Q: What surface does this minibinder cover on its target, the damage-inducible protein DinB from Sphingobacteriaceae?

The target sequence is: MQSFRDKLDDLLNYTFIADKRIISVFESMTSPIPQAEALFSHVLNSQHIWVKRMQYEPQEYERFQHHSVSNFRQIQAENASLLRYCLDTYPLETRVSYANSQGEEFTDAVGDILFHVINHSTYHRAQIASIFRKGGYQPPVTDYIFMKREGLL

The 70-residue starting binder is: QNFDFDGNKDDASLFRYAVYAFPKGDPEAAYEFARLLLGDDDEGNSADDPAVQARIEKIIAAYEKQQAQQ

Backbone model:
């Protein structure tokens, strides 16, 4: 039987692979799409901010900070490494206290935070895929079950 | 002033990004851009909320003022 921690590890790995496939499309572009860059920058910033919240460290990126395409792969790799560390290190029931960008205070379990990171990336990847199509680029296949069936995870 | 955003770092970042992404003056595209990011966030904002719309309008007014000064 797969534990909740094991399932989160599976879904984080899926998320990192799917996000890297998005990066590959950005890297292939001859005509940049700034709206898609902004959305993916936000995905990377959100991952970073959640890591910093779990570590009780100050964030280094603003929520809507722009990152150039040439930095996407490095930031993704840093986020992936730190998210895996958080999963491996913290009990999933650990309560994290933080403030949002408006100063409102919340407390959430590490397990819910990690699930949110997965869900948030998936949500915005769908928006990015739509923007890629409108811009004439074929979005990558990132459907979880399809990728698992094809041995891409 | 329009560029102050009452110290709101998110709104200031979205303004700077609109200027970066739409340097040739495209307020309708810049509006949709800000709406996509701000109205679809994990802090409970909605693009249909009048308070969120007012924030976006303030960002776009600053963007238009910036473009007019170039």
């Amino acid at each position: 039987m797969q534990s909740f921690r094991d399932k989160l590890d599976d879904l984080l790995n899926y998320t990192f692979i799917a996000d890297k496939r998005i990066i590959s499309v950005f890297e292939s572009m001859t005509s940049p799409i700034p709206q898609a860059e902004a959305l993916f920058s936000h995905v990377l910033n959100s991952q970073h901010i959640w890591v910093k919240r779990m570590q009780y460290e100050p964030q280094e990126y603003e929520r809507f900070q722009h990152h150039s395409v040439s930095n996407f792969r490095q930031i993704q790799a840093e986020n992936a490494s730190l998210l895996r560390y958080c999963l491996d290190t913290y009990p999933l029931e650990t309560r994290v206290s933080y403030a949002n960008s408006q100063g409102e205070e919340f407390t959430d379990a590490v397990g819910d935070i990690l699930f949110h990171v997965i869900n948030h990336s998936t949500y915005h990847r769908a928006q990015i895929a739509s923007i890629f199509r409108k811009g004439g680029y074929q979005p990558p296949v990132t459907d979880y079950i399809f990728m698992k069936r094809e041995g891409l995870l | 002033q329009n560029f102050d955003f009452d110290g709101n770092k998110d709104d200031a970042s979205l303004f700077r990004y609109a200027v970066y992404a739409f340097p040739k003056g495209d307020p309708e595209a810049a509006y949709e851009f800000a709406r996509l990011l701000l109205g679809d966030d994990d802090e409970g904002n909605s693009a249909d909320d009048p308070a969120v719309q007012a924030r976006i309008e303030k960002i776009i007014a600053a963007y238009e003022k910036q473009q007019a000064q170039q």

A: Mainly a target helix bearing Pro34, Gln35, Ala38, Leu39 and His42, and a loop bearing Arg63, Phe64 and His66. All structures and binding outcomes here are computed, not measured.

Q: Mutations are always in the binder, and their contact partners in the target. Is Lys9Leu with Phe33Tyr and Leu37Met beneficial, detrimental or neutral? Lys9 in helix 1 grazes Glu62. In helix 2, Phe33 touches Gln35 and Ala38, while Leu37 meets Leu39, His42 and Phe64.

A: Detrimental, by prediction, so the start remains the running best. Leu9 rests on Glu62 and Met37 keeps leucine's partners, but Tyr33 loses Gln35, and binder Tyr20 leaves His66. Those losses may outweigh new contacts from binder Asp42 to Ser46 and His116.

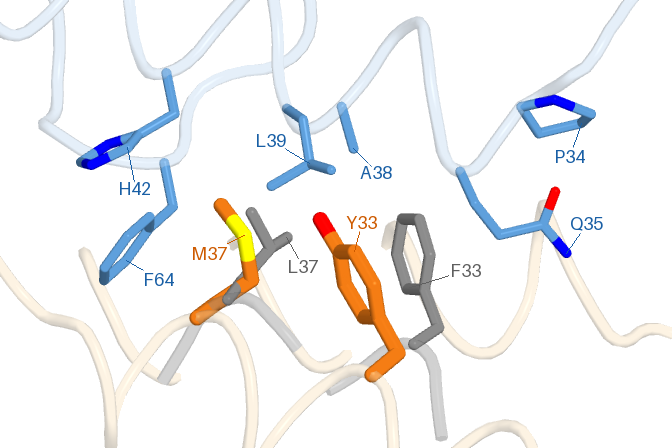
Leu37Met and Phe33Tyr near Gln35, Ala38, Leu39 and Phe64, with old side chains gray, new ones orange and target residues blue. These views use one predicted model apiece and draw its polar contacts as dashes; the description keeps to bonds found in a majority of the models.

Q: Does Asp10Gly with Asp41Asn damage the interface? Asp10 in helix 1 salt-bridges Arg63, touches Phe64 and hydrogen-bonds to Ser101. Loop residue Asp41 has no steady partner.

A: Yes, predicted binding suffers greatly, and no reliable pose emerges. Glycine removes the carboxylate and tends to loosen helices, a plausible cause, although Asn41 may contribute.

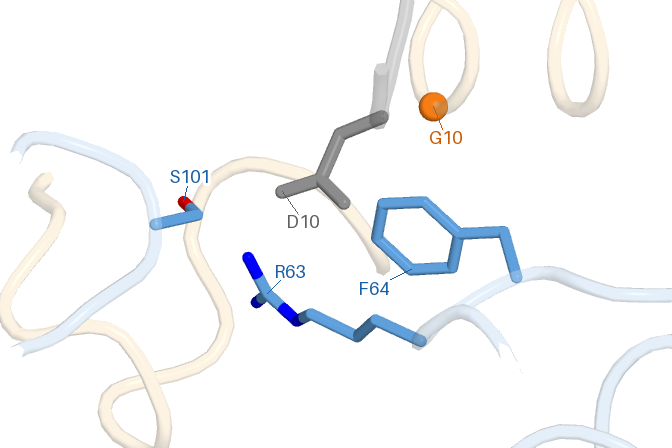
Asp10Gly beside target Arg63, Phe64 and Ser101.

Q: In what direction, if any, do Phe22Leu and Leu37Tyr move binding? Phe22, in a loop, lies against Gln35, and Leu37 against Leu39, His42 and Phe64.

A: Sharply downward in the prediction, with the binder's placement uncertain. Tyrosine may be too bulky for leucine's niche, but its effect cannot be separated from losing the Phe22 ring.

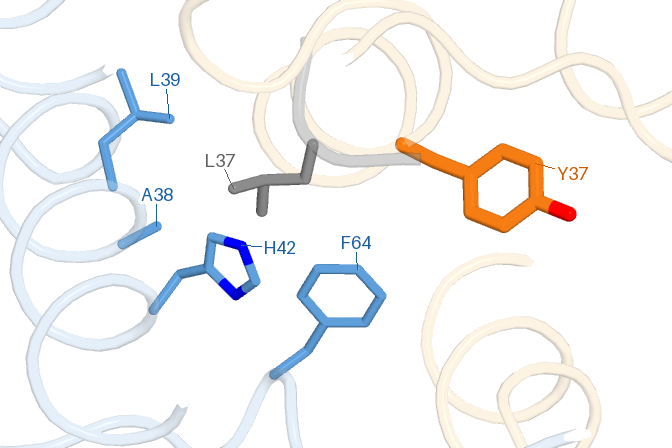
Leu37Tyr, overlaid on the earlier pose, near target Leu39, His42 and Phe64.

Q: Which label fits Tyr17Leu, Tyr20His and Leu36Phe? In helix 1, both tyrosines touch His66, and Tyr17 also contacts Ala38 and hydrogen-bonds to its backbone. Leu36 in helix 2 touches Leu39.

A: Beneficial, as modelled, and this variant becomes the running best. Leu17 reaches Phe64 as well as Ala38 and His66. His20 rests on Pro34 and hydrogen-bonds to Glu37 and His66, while Phe36 meets Tyr123, His124 and Gln127. Leucine's nonpolar fit and histidine's ability to donate and accept hydrogen bonds may both help, though no mutation is isolated.

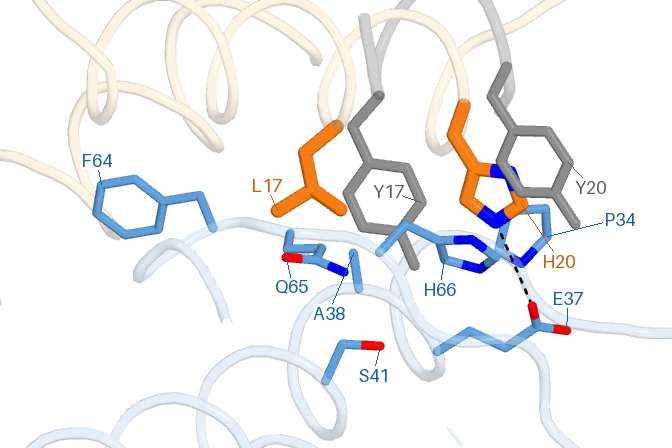
Tyr17Leu and Tyr20His among target Pro34, Glu37, Ala38, Phe64 and His66.

Q: Does Leu17Phe alone harm the interface, given that Leu17 sits among Ala38, Phe64 and His66?

A: Yes, computed binding suffers badly. Phe17 keeps Ala38 and His66 but trades Phe64 for Pro34, while binder His20 loses Pro34 and its hydrogen bond to His66. The rigid ring probably fits less well and displaces its neighbour, so leucine stays.

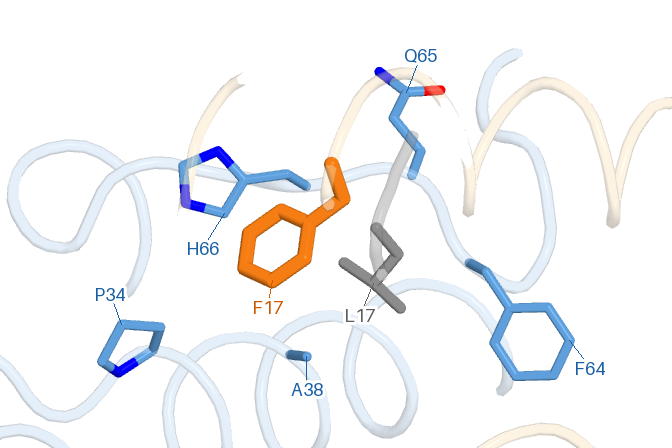
Leu17Phe with target Pro34, Ala38, Phe64 and His66.

Q: Which way does binding go with Asp10Pro and Leu37Gly? Asp10 engages Arg63, Phe64 and Ser101, and Leu37 now touches His42 and Phe64.

A: Steeply downward, by prediction, without a trustworthy pose. Both mutations remove contacting side chains and introduce residues that can destabilize helices, so either could be responsible.

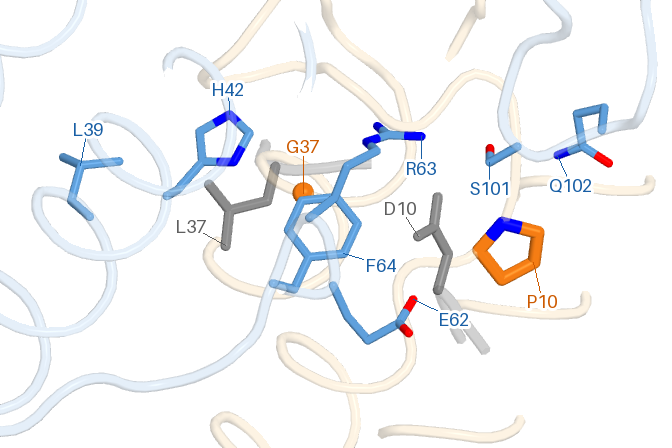
Asp10Pro and Leu37Gly, overlaid on the earlier pose, near target His42, Arg63, Phe64 and Ser101.

Q: How would you label Ala21Leu? Ala21 in helix 1 nestles against Gln35 and hydrogen-bonds to it through the backbone.

A: Strongly detrimental in the model, which finds no convincing placement. This mutation acts alone, suggesting that the binder comes too close to the target here to accommodate leucine.

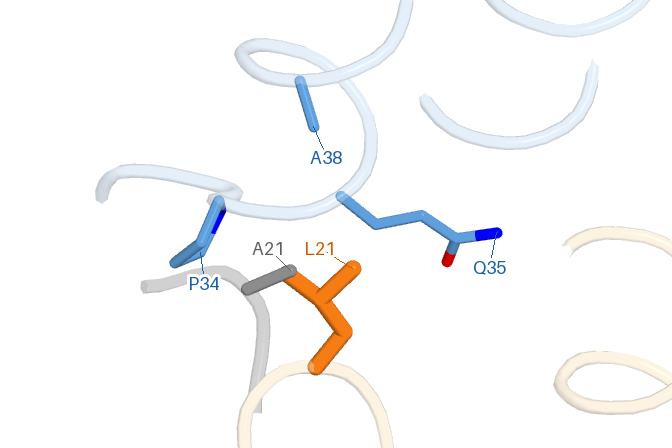
Ala21Leu facing target Pro34, Gln35 and Ala38.

Q: Is Asn45Leu damaging? This loop asparagine only brushes Arg63.

A: No, it is predicted to benefit binding and joins the running best. Leu45 lies against Gln102. That added packing apparently outweighs binder Leu38 losing Phe64 and binder Asp42 losing hydrogen bonds to Trp50 and His116.

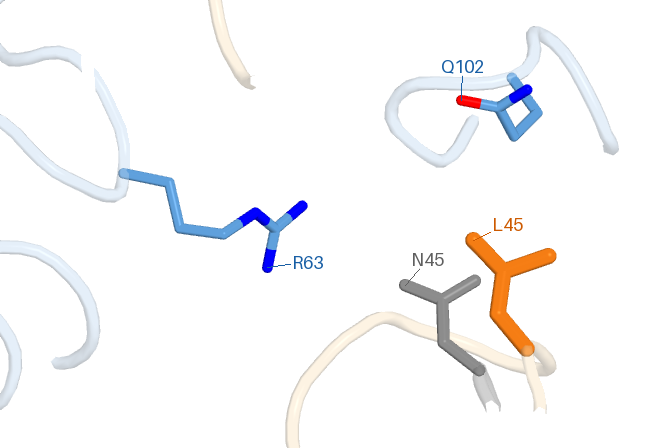
Asn45Leu near target Arg63 and Gln102.

Q: Where do Lys9Pro, Ala12Glu and Lys24Asn take binding? Lys9 touches Glu62, whereas Ala12 in helix 1 and Lys24 in a loop lack steady contacts.

A: Downward, as computed. Pro9 still touches Glu62, the other two remain unengaged, and binder Asp42 regains its bond to His116, so the contacts do not explain the decline. Losing lysine's positive charge near Glu62 might matter.

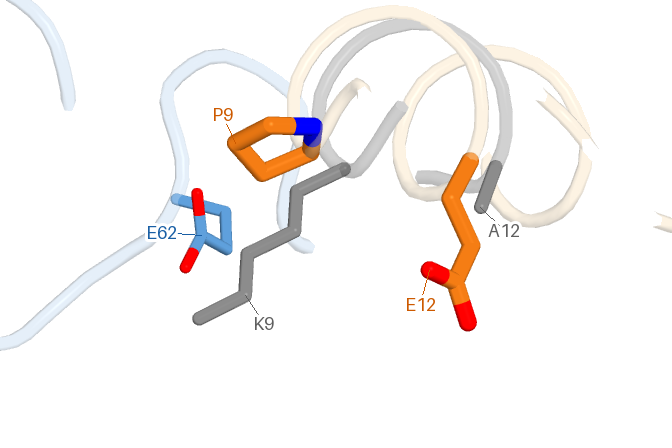
Lys9Pro and Ala12Glu with target Glu62.

Q: What label suits the loop mutations Phe22Asp, Asp41Glu and Glu43Leu? Phe22 touches Gln35, and Asp41 now hydrogen-bonds to His42, His120 and His124. Glu43 salt-bridges Arg53 and Arg63 and touches Asn100.

A: Severely detrimental, by prediction, with no dependable pose. Leucine cannot pair with the arginines' charge, Glu41 may overreach the histidines, and Asp22 gives up aromatic packing. Any of these could contribute.

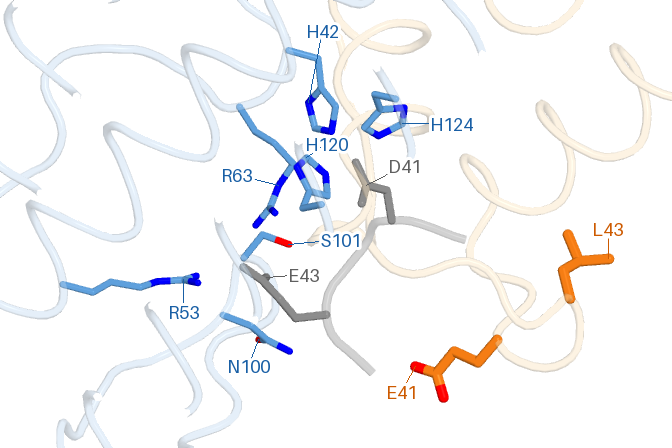
Glu43Leu and Asp41Glu, overlaid on the earlier pose, near target His42, Arg53, Arg63, His120 and His124.

Q: Do Leu17Arg and Phe36Tyr hurt the interface? Leu17 contacts Ala38, Phe64 and His66, while Phe36 contacts Tyr123, His124 and Gln127.

A: Yes, modelled binding suffers greatly. Arg17 loses Phe64, Tyr36 retains only Gln127, and binder His20 loses its bond to Glu37. Binder Asp40 gains a bond to Tyr123, but placing a charge at the largely nonpolar site around position 17 is plausibly costly.

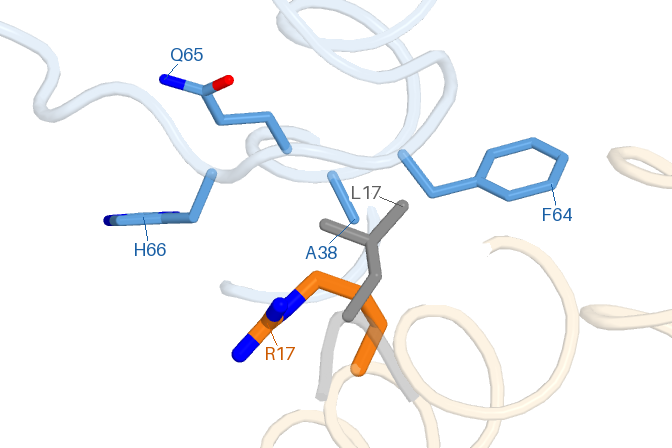
Leu17Arg beside target Ala38, Phe64 and His66.

Q: In what direction do Val19Thr, His20Tyr and Leu37Arg push binding? Val19 in helix 1 has no steady partner. His20 engages Pro34, Glu37 and His66, and Leu37 meets Leu39, His42 and Phe64.

A: Far downward, the prediction says, leaving the pose unresolved. Arginine probably suits leucine's hydrophobic niche poorly, and Tyr20 may disturb histidine's hydrogen bonding.

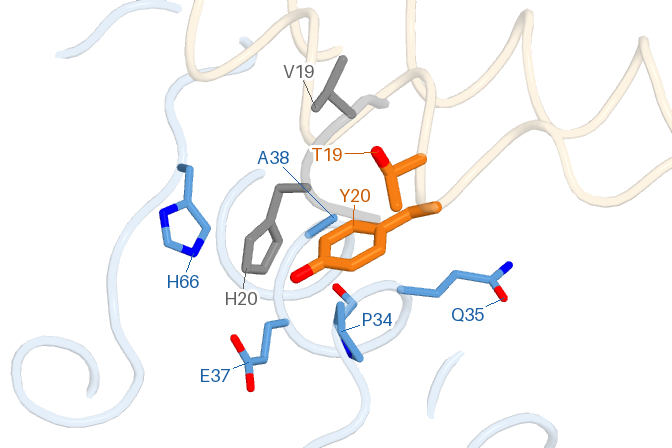
His20Tyr and Val19Thr, overlaid on the earlier pose, near target Pro34, Glu37 and His66.

Q: Are Leu37Lys, Glu43His and Arg55Lys together beneficial, detrimental or neutral? Leu37 fills that same niche, Glu43 pairs with Arg53 and Arg63, and Arg55 in helix 3 hydrogen-bonds to Gln102.

A: Highly detrimental, as predicted binding goes, and no credible complex forms. Burying a lysine and removing an acid beside arginines are both plausible causes, while the part played by Lys55 is unknown.

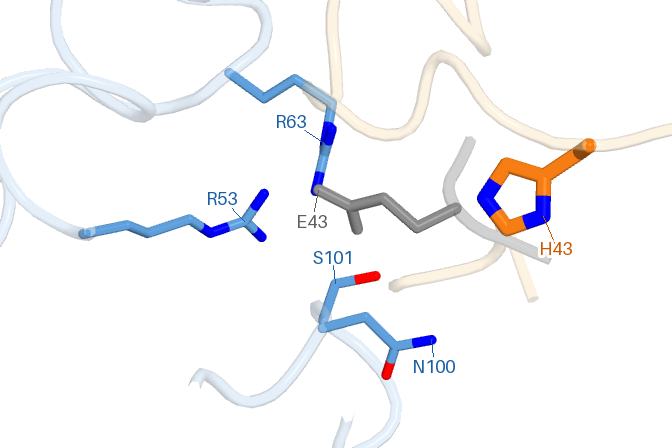
Glu43His, overlaid on the earlier pose, near target Arg53, Arg63 and Asn100.

Q: Would Lys9Pro, His20Tyr and Asp40Asn damage the interface? Lys9 touches Glu62, His20 hydrogen-bonds to Glu37 and His66, and loop residue Asp40 skims Tyr123.

A: Yes, binding is expected to suffer heavily. Pro9 only grazes Glu62, and Asn40 still skims Tyr123. Tyr20 contacts Pro34, Glu37 and His66 but hydrogen-bonds only to Glu37. The missing His66 bond and weaker Glu62 contact may contribute, though these changes look modest for such a fall.

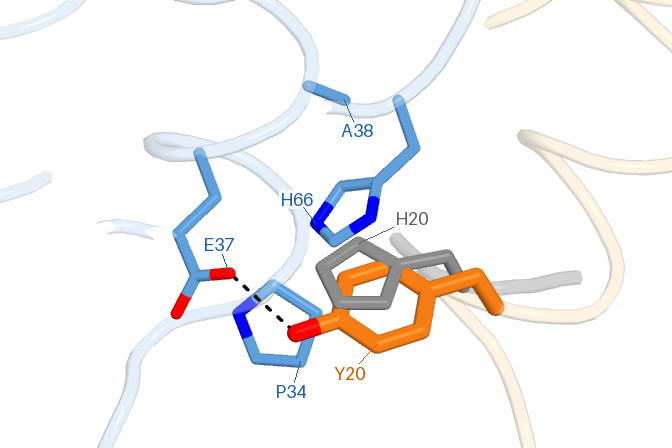
His20Tyr with target Pro34, Glu37 and His66.

Q: Which way does binding move with Asp40Asn and Glu43Asp? Asp40 lightly touches Tyr123, while Glu43 bridges Arg53 and Arg63 and contacts Asn100.

A: Upward, by prediction, making this the running best. Asn40 has no steady contact. Asp43 gives up Arg53, keeps the Arg63 salt bridge and adds hydrogen bonds with Asn100 and Ser101. Binder Asp42 regains its bonds to Trp50 and His116, and Ser101 bonds with binder Arg55 instead of Asp10. The reorganized polar network may explain the gain.

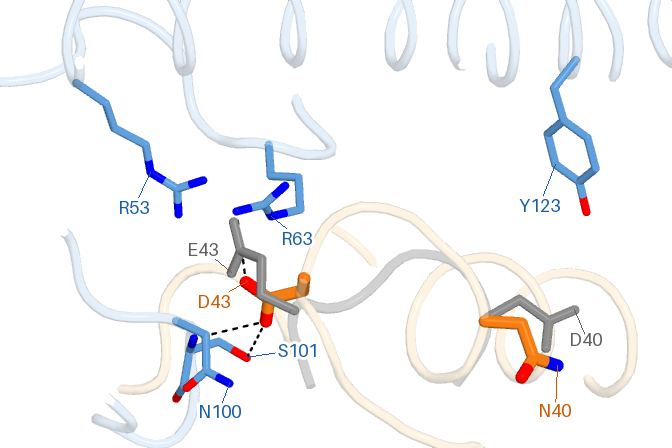
Glu43Asp and Asp40Asn with target Arg53, Arg63, Asn100, Ser101 and Tyr123.

Q: What is the label for Ser13Asn with Phe22Arg? Ser13 in helix 1 sits against Phe64, and Phe22 against Gln35.

A: Very detrimental in the prediction, with no settled pose. Asparagine may crowd Phe64, or arginine may be a poor substitute for the ring beside Gln35.

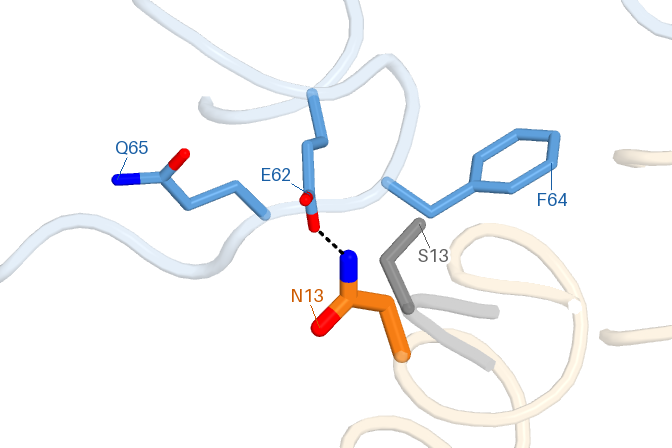
Ser13Asn near target Glu62, Phe64 and Gln65.

Q: Do Phe36Asn, Asp43Glu and Leu45Asp harm the interface? Phe36 lies against Tyr123, His124 and Gln127, Asp43 engages Arg63, Asn100 and Ser101, and Leu45 touches Gln102.

A: No, predicted binding benefits, and this variant becomes the running best. Asn36 has no steady contact, Glu43 salt-bridges Arg53 while touching Arg63 and Asn100, and Asp45 sits near the like-charged Glu104. Those changes alone hardly explain a gain. It may arise elsewhere in the binder, as Asp41 salt-bridges Arg63, Asn8 hydrogen-bonds to Gln102, and Asp10 recovers its bond to Ser101.

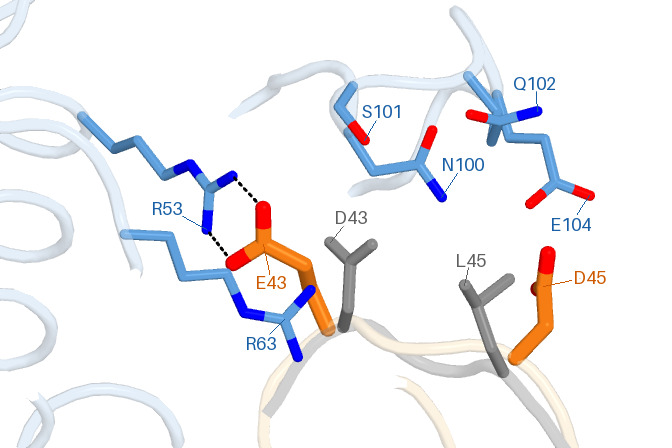
Asp43Glu and Leu45Asp near target Arg53, Arg63, Gln102 and Glu104.

Q: Which design is best overall?

A: That latest variant, which is predicted to bind far better than the start, with a confidently modelled interface. It carries Tyr17Leu, Tyr20His, Leu36Asn, Asp40Asn and Asn45Asp, with position 43 back at glutamate.

Its sequence is: QNFDFDGNKDDASLFRLAVHAFPKGDPEAAYEFARNLLGNDDEGDSADDPAVQARIEKIIAAYEKQQAQQ

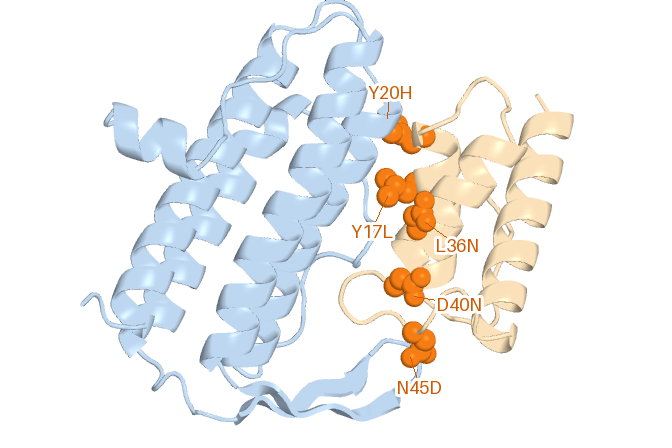
The whole final complex, with the target pale blue, the binder pale orange and side chains that differ from the start as orange spheres.

Q: What does this target want from a binder?

A: The predictions favor a snug, mostly nonpolar patch around target Phe64, Ala38 and Leu39, supplied by binder Ser13, Leu14, Leu17, Phe33 and Leu37. Beside it, they favor His20 hydrogen-bonding to Glu37 and His66, with a small Ala21 and an aromatic Phe22 against Gln35.

They also favor binder acids facing the target's arginines and histidines: Asp10 at Arg63, Asp41 at Arg63, His42, His120 and His124, and Asp42 at His116, Ser46 and Trp50. Either acid can serve at position 43, near Arg53 and Arg63. Positions 36 and 45 appear more permissive, since improved variants carry both polar and nonpolar residues there.

The clearest things to avoid are phenylalanine at 17 and leucine at 21, each predicted to be very costly alone. Variants that put a charge at 17, replace Leu37 or Phe22, restore Tyr20, place proline at 9, or remove the acid at 10 or 43 also fare worse in the predictions, though always alongside other mutations that may share the blame.